# Tuning a minibinder for a bacterial sulfotransferase

The target is a bacterial sulfotransferase family protein: MIISREHNFIFLKTEKTASSTLEKYLRSTIRDRELLVPATPKNKKLIIRSHGTLAESSFCGGLGGASRILPNFLGLHGHARAEDIRKFLGADLFDSYKIITSERNPWDRQISLFWHRSSKRGRAVTPESFNAAMHSTLYNLRHYNRLRNWEIYSIDGRPCAHKVIRFENLKEDLKEIATALGLEFGDGIPHERGQYGRLGADYKYFYQDSTRDLIYDWYRNEIDHFGYKF

The starting design is a 90-residue minibinder: MKEVMDAIIAAAKSDPDDDKELKKALKLIKANKKDLKEMEKELAKAIKELEPNSPAWQRAKNFLELIKKLIKEPEDEVDKIIDKLLKEMQ

Predicted starting complex, target first:
């Protein structure tokens, strides 16, 4: 997640939408010396990351005690919900930011998750294995299988993002948003987190009709709100 | 009830490739099937103490969905459902 005071935006990090790649790219284009990456609601610590191209080595050095929060500087952080960030910052400050996130066709997104998990375990991905796993109670207890992206960018059950970078239109959406925010948009979008790891047009190959309908039921909010089609 | 919650949370935090905590949680749910409505309420509270969108939080939500389904079933059907899951892990 990113909070840019100078460029007046919050980037919400969603799952299986290339959000980690987008976060890395946005950080590389920001000139802010103070980049707020809030902790989880339970931690309630404000995490500040200084980003400078002029060999500034001070991590949060200007903020005294608040500078002791390191987790986002040294590693991956959780996907903080907009609701929790708003509670942390206060409504007035949160509402002053442009809220930006990313999303992906949920049927395609689900295959990307299954591929990622199966690859880590050396397991083959087939229509048979995918459909069996989606309907398996045991698989769903062993794994976080139903993603909660809707909860990340919703407050009181309503989406709060002003701009959404669509995975299916990544370059153009990112260019539009970077221009609107006054960021310098580079020619290269990072490919580190598998912009090519999704099956794209091939995701339909894996779906039985019952699994298509199950995934619609799980992600009805995203599908209906963004107008996604199988 | 604390024992059941602790077992569910331990299962939600466990290695996905190690069924020890998952088996324990399912056995405790079965043993306490008369208290499924209370179990739903207490698990919803316990989930609020987990880091939002963490793997454990998402897995605990899936346990909550299972409990919601079990509430709708007769006790003998709850036993059959849980016993089937336990058999699948053998």
């Amino acid at each position: 997640m990113i909070i840019s005071r100078e460029h007046n935006f919050i980037f919400l990090k969603t799952e299986k939408t290339a959000s980690s790649t987008l976060e890395k790219y946005l950080r590389s284009t920001i000139r802010d010396r103070e980049l707020l990456v809030p902790a989880t609601p339970k931690n309630k610590k404000l995490i500040i990351r200084s980003h400078g191209t002029l060999a500034e080595s001070s991590f949060c050095g200007g903020l005294g005690g608040a500078s002791r929060i390191l987790p986002n500087f040294l590693g991956l952080h959780g996907h903080a919900r907009a609701e929790d960030i708003r509670k942390f910052l206060g409504a007035d400050l949160f509402d002053s930011y442009k809220i930006i996130t990313s999303e992906r066709n949920p049927w395609d997104r689900q295959i990307s998750l299954f591929w990622h998990r199966s690859s880590k375990r050396g397991r083959a991905v087939t229509p048979e294995s995918f459909n069996a796993a989606m309907h398996s109670t045991l698989y769903n207890l062993r794994h976080y299988n139903r993603l909660r992206n809707w909860e990340i960018y919703s407050i009181d059950g309503r989406p709060c993002a002003h701009k959404v970078i669509r995975f299916e239109n990544l370059k153009e959406d990112l260019k539009e948003i970077a221009t609107a925010l006054g960021l310098e948009f580079g020619d290269g979008i990072p490919h580190e987190r598998g912009q090519y790891g999704r099956l794209g047009a091939d995701y339909k190959y894996f779906y039985q009709d019952s699994t298509r309908d199950l995934i619609y039921d799980w992600y009805r909010n995203e599908i209906d709100h963004f107008g996604y089609k199988f | 009830m604390k024992e059941v919650m602790d077992a569910i949370i331990a299962a939600a935090k466990s290695d996905p490739d190690d069924d020890k905590e998952l088996k324990k949680a399912l056995k405790l749910i079965k043993a306490n099937k008369k208290d499924l409505k209370e179990m739903e309420k207490e698990l919803a509270k316990a989930i609020k103490e987990l880091e939002p969108n963490s793997p454990a939080w998402q897995r605990a939500k899936n346990f909550l969905e299972l409990i919601k389904k079990l509430i709708k079933e007769p006790e003998d059907e709850v036993d059959k459902i849980i016993d089937k899951l336990l058999k699948e892990m053998q």

The site centres on the target's stretch from Thr137 to Arg148, where helical residues such as Leu138 and Leu141 lead into a loop bearing His143 and Tyr144. Around it lie several target arginines and a loop carrying His77, His79 and Arg81.

The starting binder meets this surface mainly with helix 4, which includes Gln58, Arg59, Asn62 and Phe63. Its Leu22, Leu85 and Met89 help cover the target's two leucines, while its Asp17 and Asp19 form salt bridges with target Arg121 and Arg142.

All structures and shifts in binding described here are computed, and none has been checked by measurement. Each mutant makes one change to the running best, which at first is the starting design.

## 1. P74D

Q: What happens when the binder's loop residue Pro74 becomes aspartate?

A: P74D is expected to leave affinity about the same. Neither residue has a lasting contact with the target. The binder shifts, and target Arg148 trades its packing against binder Trp57 for a salt bridge with binder Glu51, possibly an even exchange. Pro74 stays.

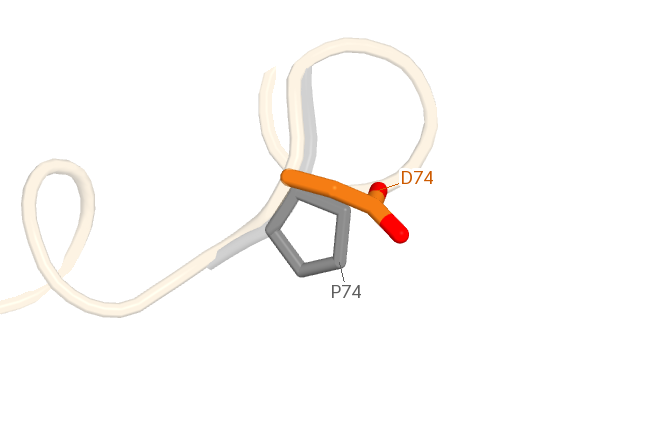
P74D, with the old binder laid onto the new pose, the old side chain gray and the new one orange; target residues, otherwise blue, are too distant to appear. The close-ups each come from a single predicted structure, whose polar contacts are dashed; the discussion ignores those that don't recur across predictions.

## 2. E49R

Q: Does reversing a charge on the binder's helix 3 matter?

A: With E49R, predicted affinity is essentially unchanged. Neither glutamate nor arginine engages the target steadily here, which probably explains why the charge makes so little difference. The change is not kept.

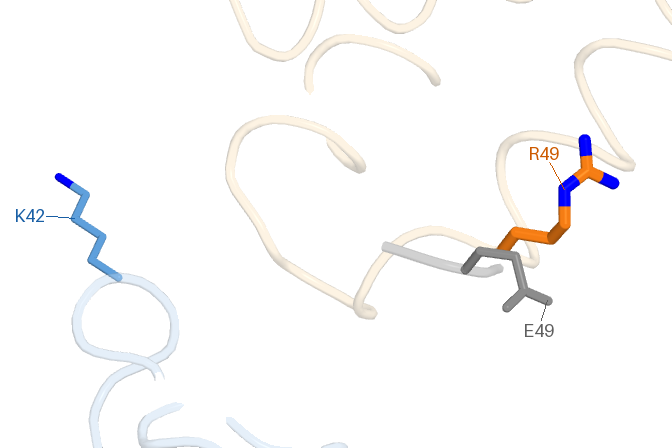
E49R, shown with target Lys42.

## 3. P16F

Q: How does phenylalanine fare in place of the binder's Pro16?

A: P16F is expected to reduce affinity. The proline only grazes target Arg121, Arg142 and His143, whereas phenylalanine rests against Arg121 and His143. That added contact does not explain the loss. Proline restricts the backbone, so it may be holding this loop in a useful shape, and it is retained.

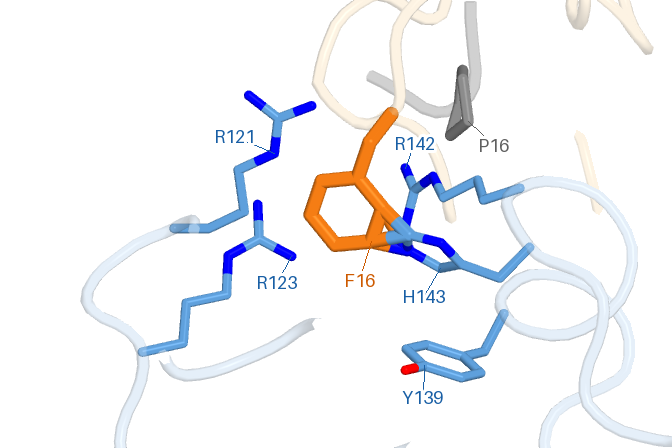
P16F among target Arg121, Arg123, Tyr139, Arg142 and His143.

## 4. R59Y

Q: What if tyrosine replaces Arg59 on the binder's helix 4?

A: The expected effect of R59Y is reduced affinity. Arginine donates hydrogen bonds to the backbone of target Leu141 and Arg142 while lying against Arg142, His143 and Tyr144. Tyrosine keeps contact with the last two but makes neither bond, and binder Pro55 parts from Tyr144. The missing bonds are a likely cause, and Arg59 stays.

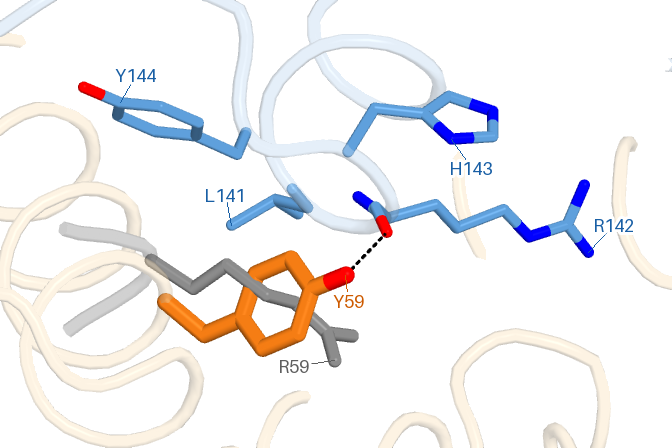
R59Y beside target Leu141, Arg142, His143 and Tyr144.

## 5. N62H

Q: What does histidine do in place of the binder's Asn62?

A: N62H is expected to have little effect on affinity. Histidine still touches target Asn140 but gives up the hydrogen bond to its backbone. As the binder shifts, its Glu51 gains salt bridges with target Arg81 and Arg148, its Asn53 bonds to target Glu151, and its Trp57 leaves Arg148. These gains and losses may cancel, and the running best is unchanged.

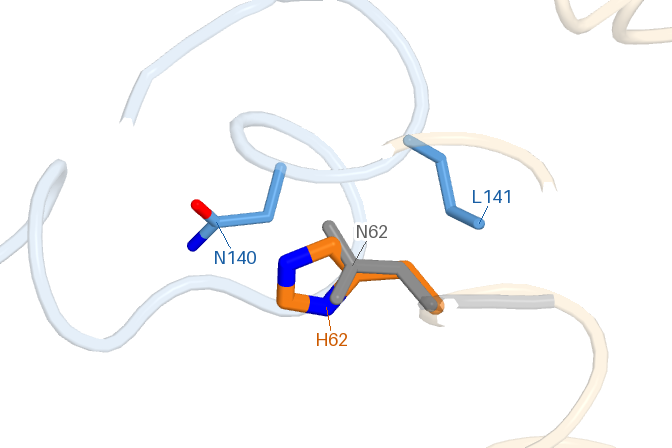
N62H near target Asn140 and Leu141, with the old binder laid onto the new pose.

## 6. F63M

Q: How does methionine compare with the binder's Phe63?

A: F63M is expected to enhance affinity. Both side chains sit against target Leu141, so the contacts alone do not account for the gain. A flexible methionine may fit around the branched leucine more comfortably than a rigid ring can. This mutant becomes the running best.

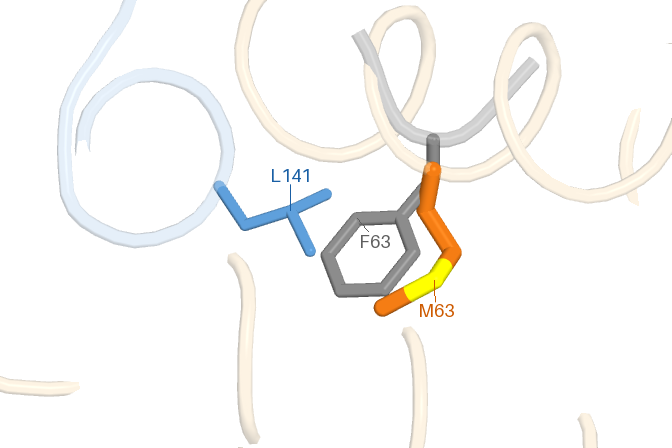
F63M next to target Leu141.

## 7. Q58F

Q: What follows when the binder's Gln58, on helix 4, becomes phenylalanine?

A: Q58F is expected to reduce affinity sharply. Glutamine lies against target Tyr144, and phenylalanine touches both Tyr144 and Arg148, so no lost contact explains the drop. The ring may be too bulky, or a poor substitute for a polar amide beside a charged group. Gln58 is kept.

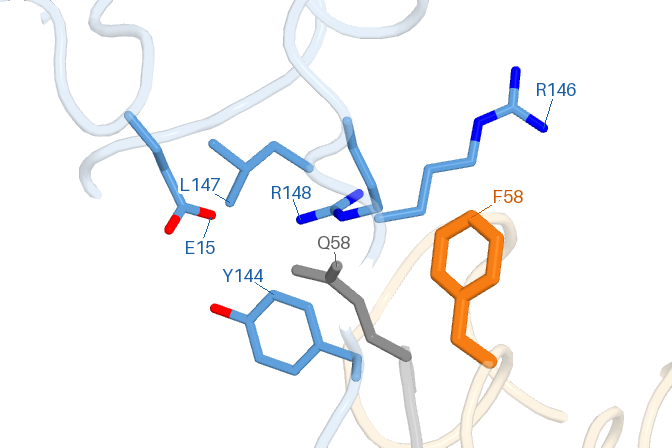
Q58F with target Glu15, Tyr144, Arg146, Leu147 and Arg148.

## 8. K61R

Q: Does it matter which positive side chain occupies binder position 61?

A: Affinity is expected to hold roughly steady with K61R. Lysine just brushes target Arg148. Arginine forms a salt bridge with target Glu151 but also brings its charge close to Arg148, so repulsion plausibly offsets attraction. Lys61 remains.

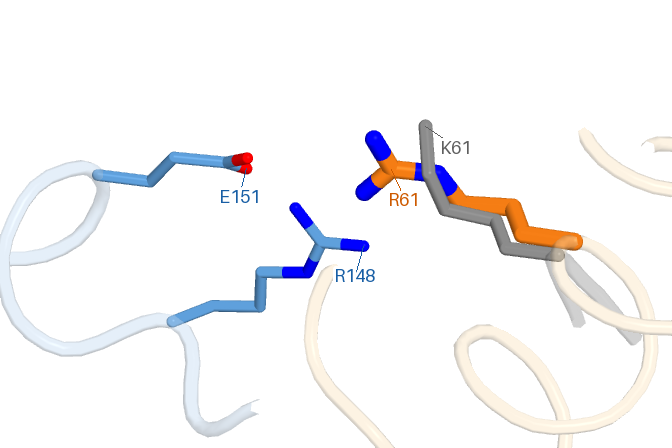
K61R with target Arg148 and Glu151.

## 9. P16K

Q: What does lysine do at binder position 16?

A: P16K is expected to reduce affinity. In the running best, Pro16 rests on target His143. Lysine finds no steady partner, and binder Arg59 loses its hydrogen bond to the backbone of target Arg142. The effect seems to spread beyond the loop, and the change is dropped.

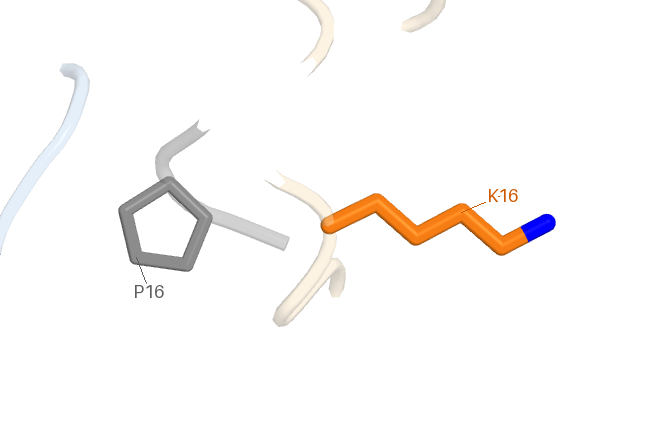
P16K, with the old binder laid onto the new pose and no target residue near enough to draw.

## 10. P16L

Q: And what about leucine in place of the binder's Pro16?

A: A large reduction in affinity is expected from P16L. Leucine meets target Tyr144 instead of His143, and the pose shifts. Binder Asn53 gains contact with target Glu151, but binder Asp17 and Glu51 lose their packing against target Arg121 and His77, and binder Arg59 again loses its bond to Arg142.

Aromatic, charged and aliphatic replacements all fall short, which suggests that proline's shape is what counts. Pro16 stays.

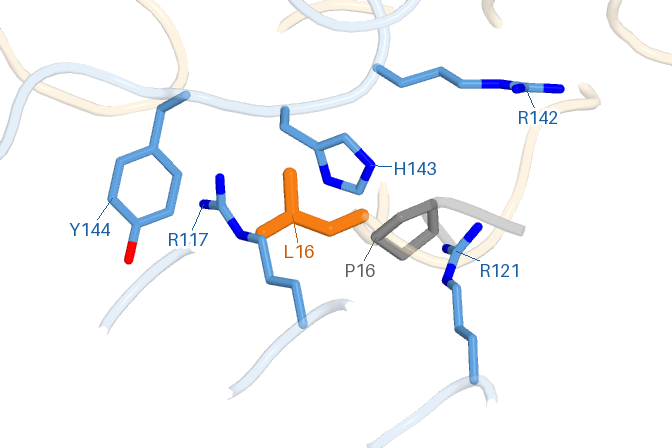
P16L among target Arg117, Arg121, Arg142, His143 and Tyr144.

## 11. R59K

Q: How does lysine compare with the binder's Arg59?

A: R59K is expected to reduce affinity. Lysine keeps the hydrogen bond to the backbone of target Arg142 and lies along Arg142, His143 and Tyr144, but the bond to Leu141 is gone. Charge alone appears insufficient: arginine's broad guanidinium group can span two backbone carbonyls more readily than a single amine. The arginine is retained.

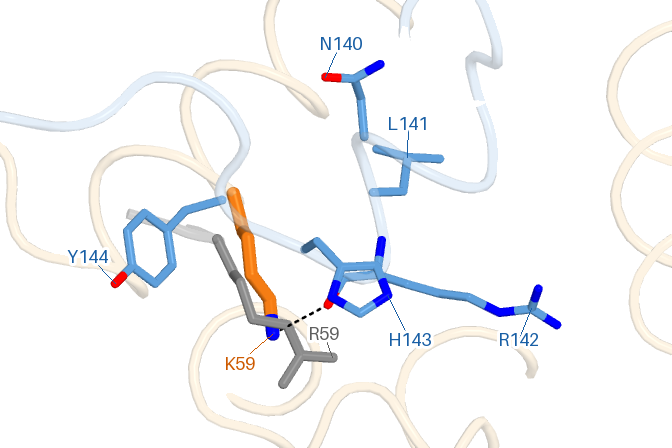
R59K beside the target stretch from Asn140 to Tyr144.

## 12. R59H

Q: What happens with histidine at binder position 59?

A: R59H is expected to reduce affinity greatly. Histidine touches target His143 and Tyr144 but makes neither of arginine's backbone bonds, probably because it lacks the reach. Binder Asp17 also stops packing against target Arg121. The running best keeps Arg59.

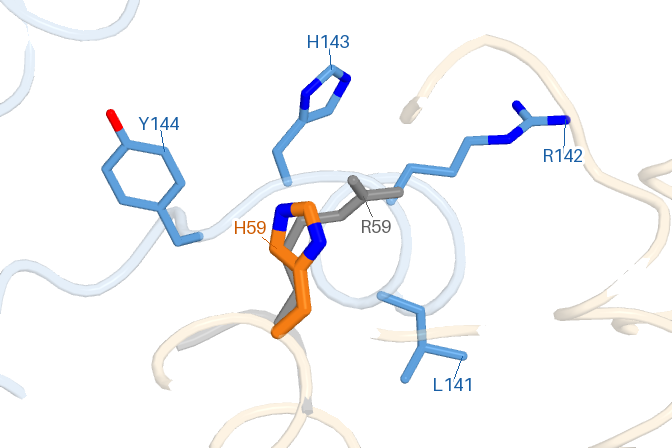
R59H with target Leu141, Arg142, His143 and Tyr144.

## 13. E51D

Q: What is the effect of shortening the binder's Glu51 to aspartate?

A: Reduced affinity is expected for E51D. Glutamate leans on target His77, which aspartate, one carbon shorter, hardly reaches. Binder Pro52 gains a backbone hydrogen bond to target Arg148, while binder Leu85 loses contact with target Leu138. Since the charge is the same, length seems to matter, and Glu51 stays.

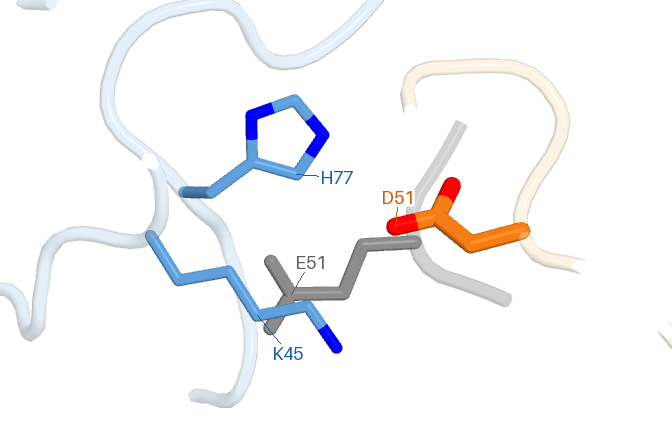
E51D with target Lys45 and His77.

## 14. L22I

Q: What if Leu22, on the binder's helix 2, becomes its isomer isoleucine?

A: L22I is expected to reduce affinity substantially. Isoleucine keeps leucine's contact with target Leu141 and adds Arg142, but binder Leu85 separates from target Leu138. Isoleucine branches next to the backbone, which may disturb how the helices sit together, though the contacts do not clearly explain so large a loss. Leu22 is kept.

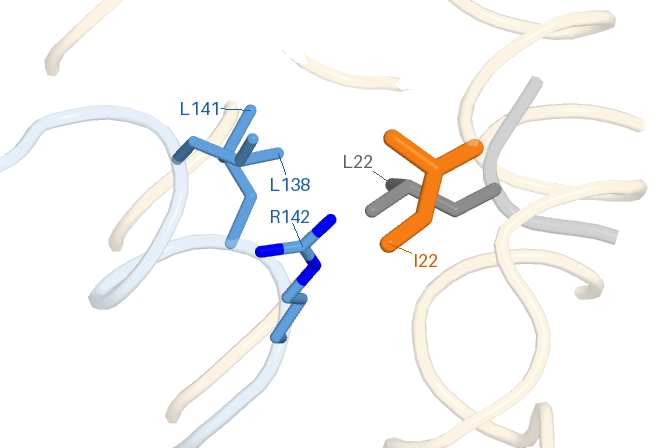
L22I near target Leu138, Leu141 and Arg142.

## 15. N53M

Q: How does methionine fare in place of the binder's loop residue Asn53?

A: N53M is expected to enhance affinity. Asparagine touches only target Arg81, whereas methionine reaches His77, His79, Arg81, Arg148 and Ile152. Histidine rings and the carbon stems of arginines offer packing surface despite their polarity, and a long, pliable side chain seems well suited to it. N53M joins F63M in the running best.

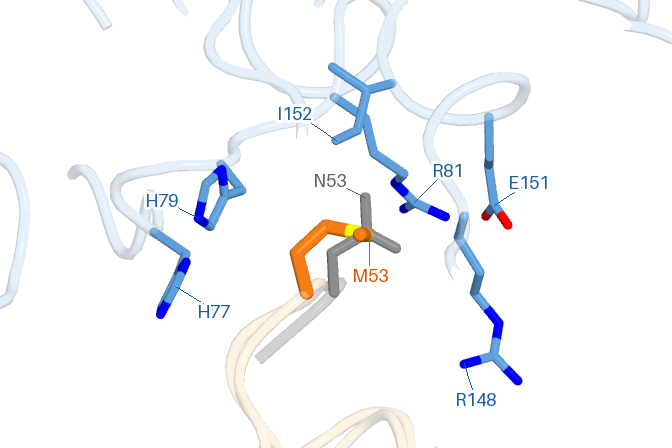
N53M among target His77, His79, Arg81, Arg148, Glu151 and Ile152.

## 16. M53F

Q: What does phenylalanine do at binder position 53?

A: With M53F, affinity is expected to fall steeply. The ring contacts target Arg148 and Glu151, giving up His77, His79, Arg81 and Ile152. Binder Glu51 loses both its packing and its backbone hydrogen bond at target His77, and binder Pro52 leaves target Asp84. The rigid ring probably cannot fit where methionine does and displaces the loop. Met53 stays.

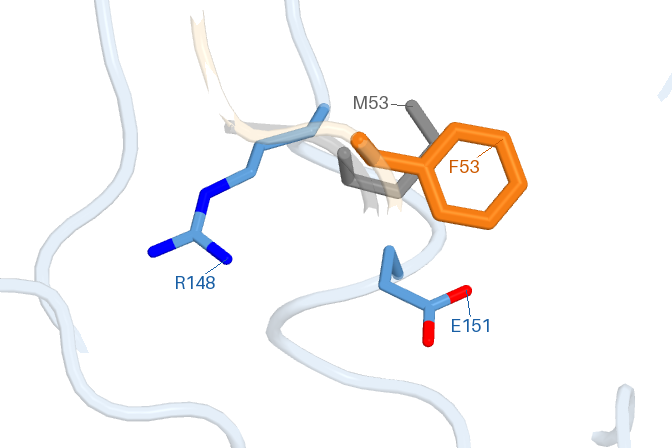
M53F with target Arg148 and Glu151, the old binder laid onto the new pose.

## The final design

The best design overall is F63M/N53M, predicted to bind far better than the start, with an interface modelled at high confidence.

Its sequence is: MKEVMDAIIAAAKSDPDDDKELKKALKLIKANKKDLKEMEKELAKAIKELEPMSPAWQRAKNMLELIKKLIKEPEDEVDKIIDKLLKEMQ

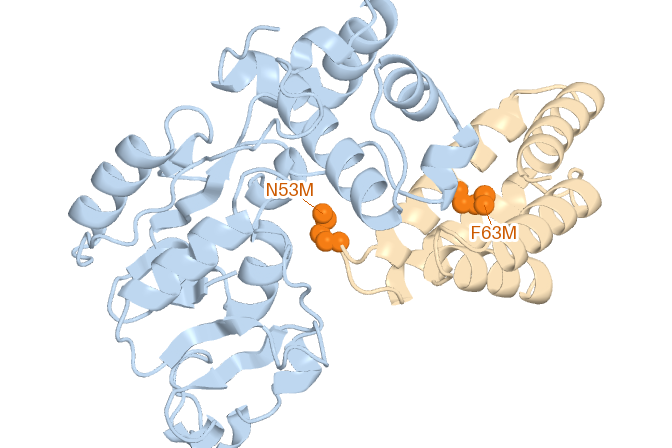
The final complex, with the target pale blue, the binder pale orange and the side chains from F63M/N53M as orange spheres.

## What this target wants from a binder

The predictions favor arginine at binder position 59, where it bonds to the backbone of target Leu141 and Arg142. They also favor flexible hydrophobic side chains at two places: binder Met63 against target Leu141, and binder Met53 among target His77, His79, Arg81, Arg148 and Ile152.

Around this core, the preferred binder keeps proline at 16, leucine at 22, the longer acid glutamate at 51 and glutamine at 58. Its Asp17 and Asp19 pair with target arginines, and its Leu85 and Met89 cover target Leu138, although no mutant tests those four. Positions 49, 61, 62 and 74 each tolerate the one replacement tried.

The predictions argue against aromatic rings at binder positions 16, 53, 58 and 59, and against assuming that a similar residue is a safe one, since R59K, E51D and L22I all lower expected affinity. At this site, reach and shape appear to matter more than simply touching more of the target.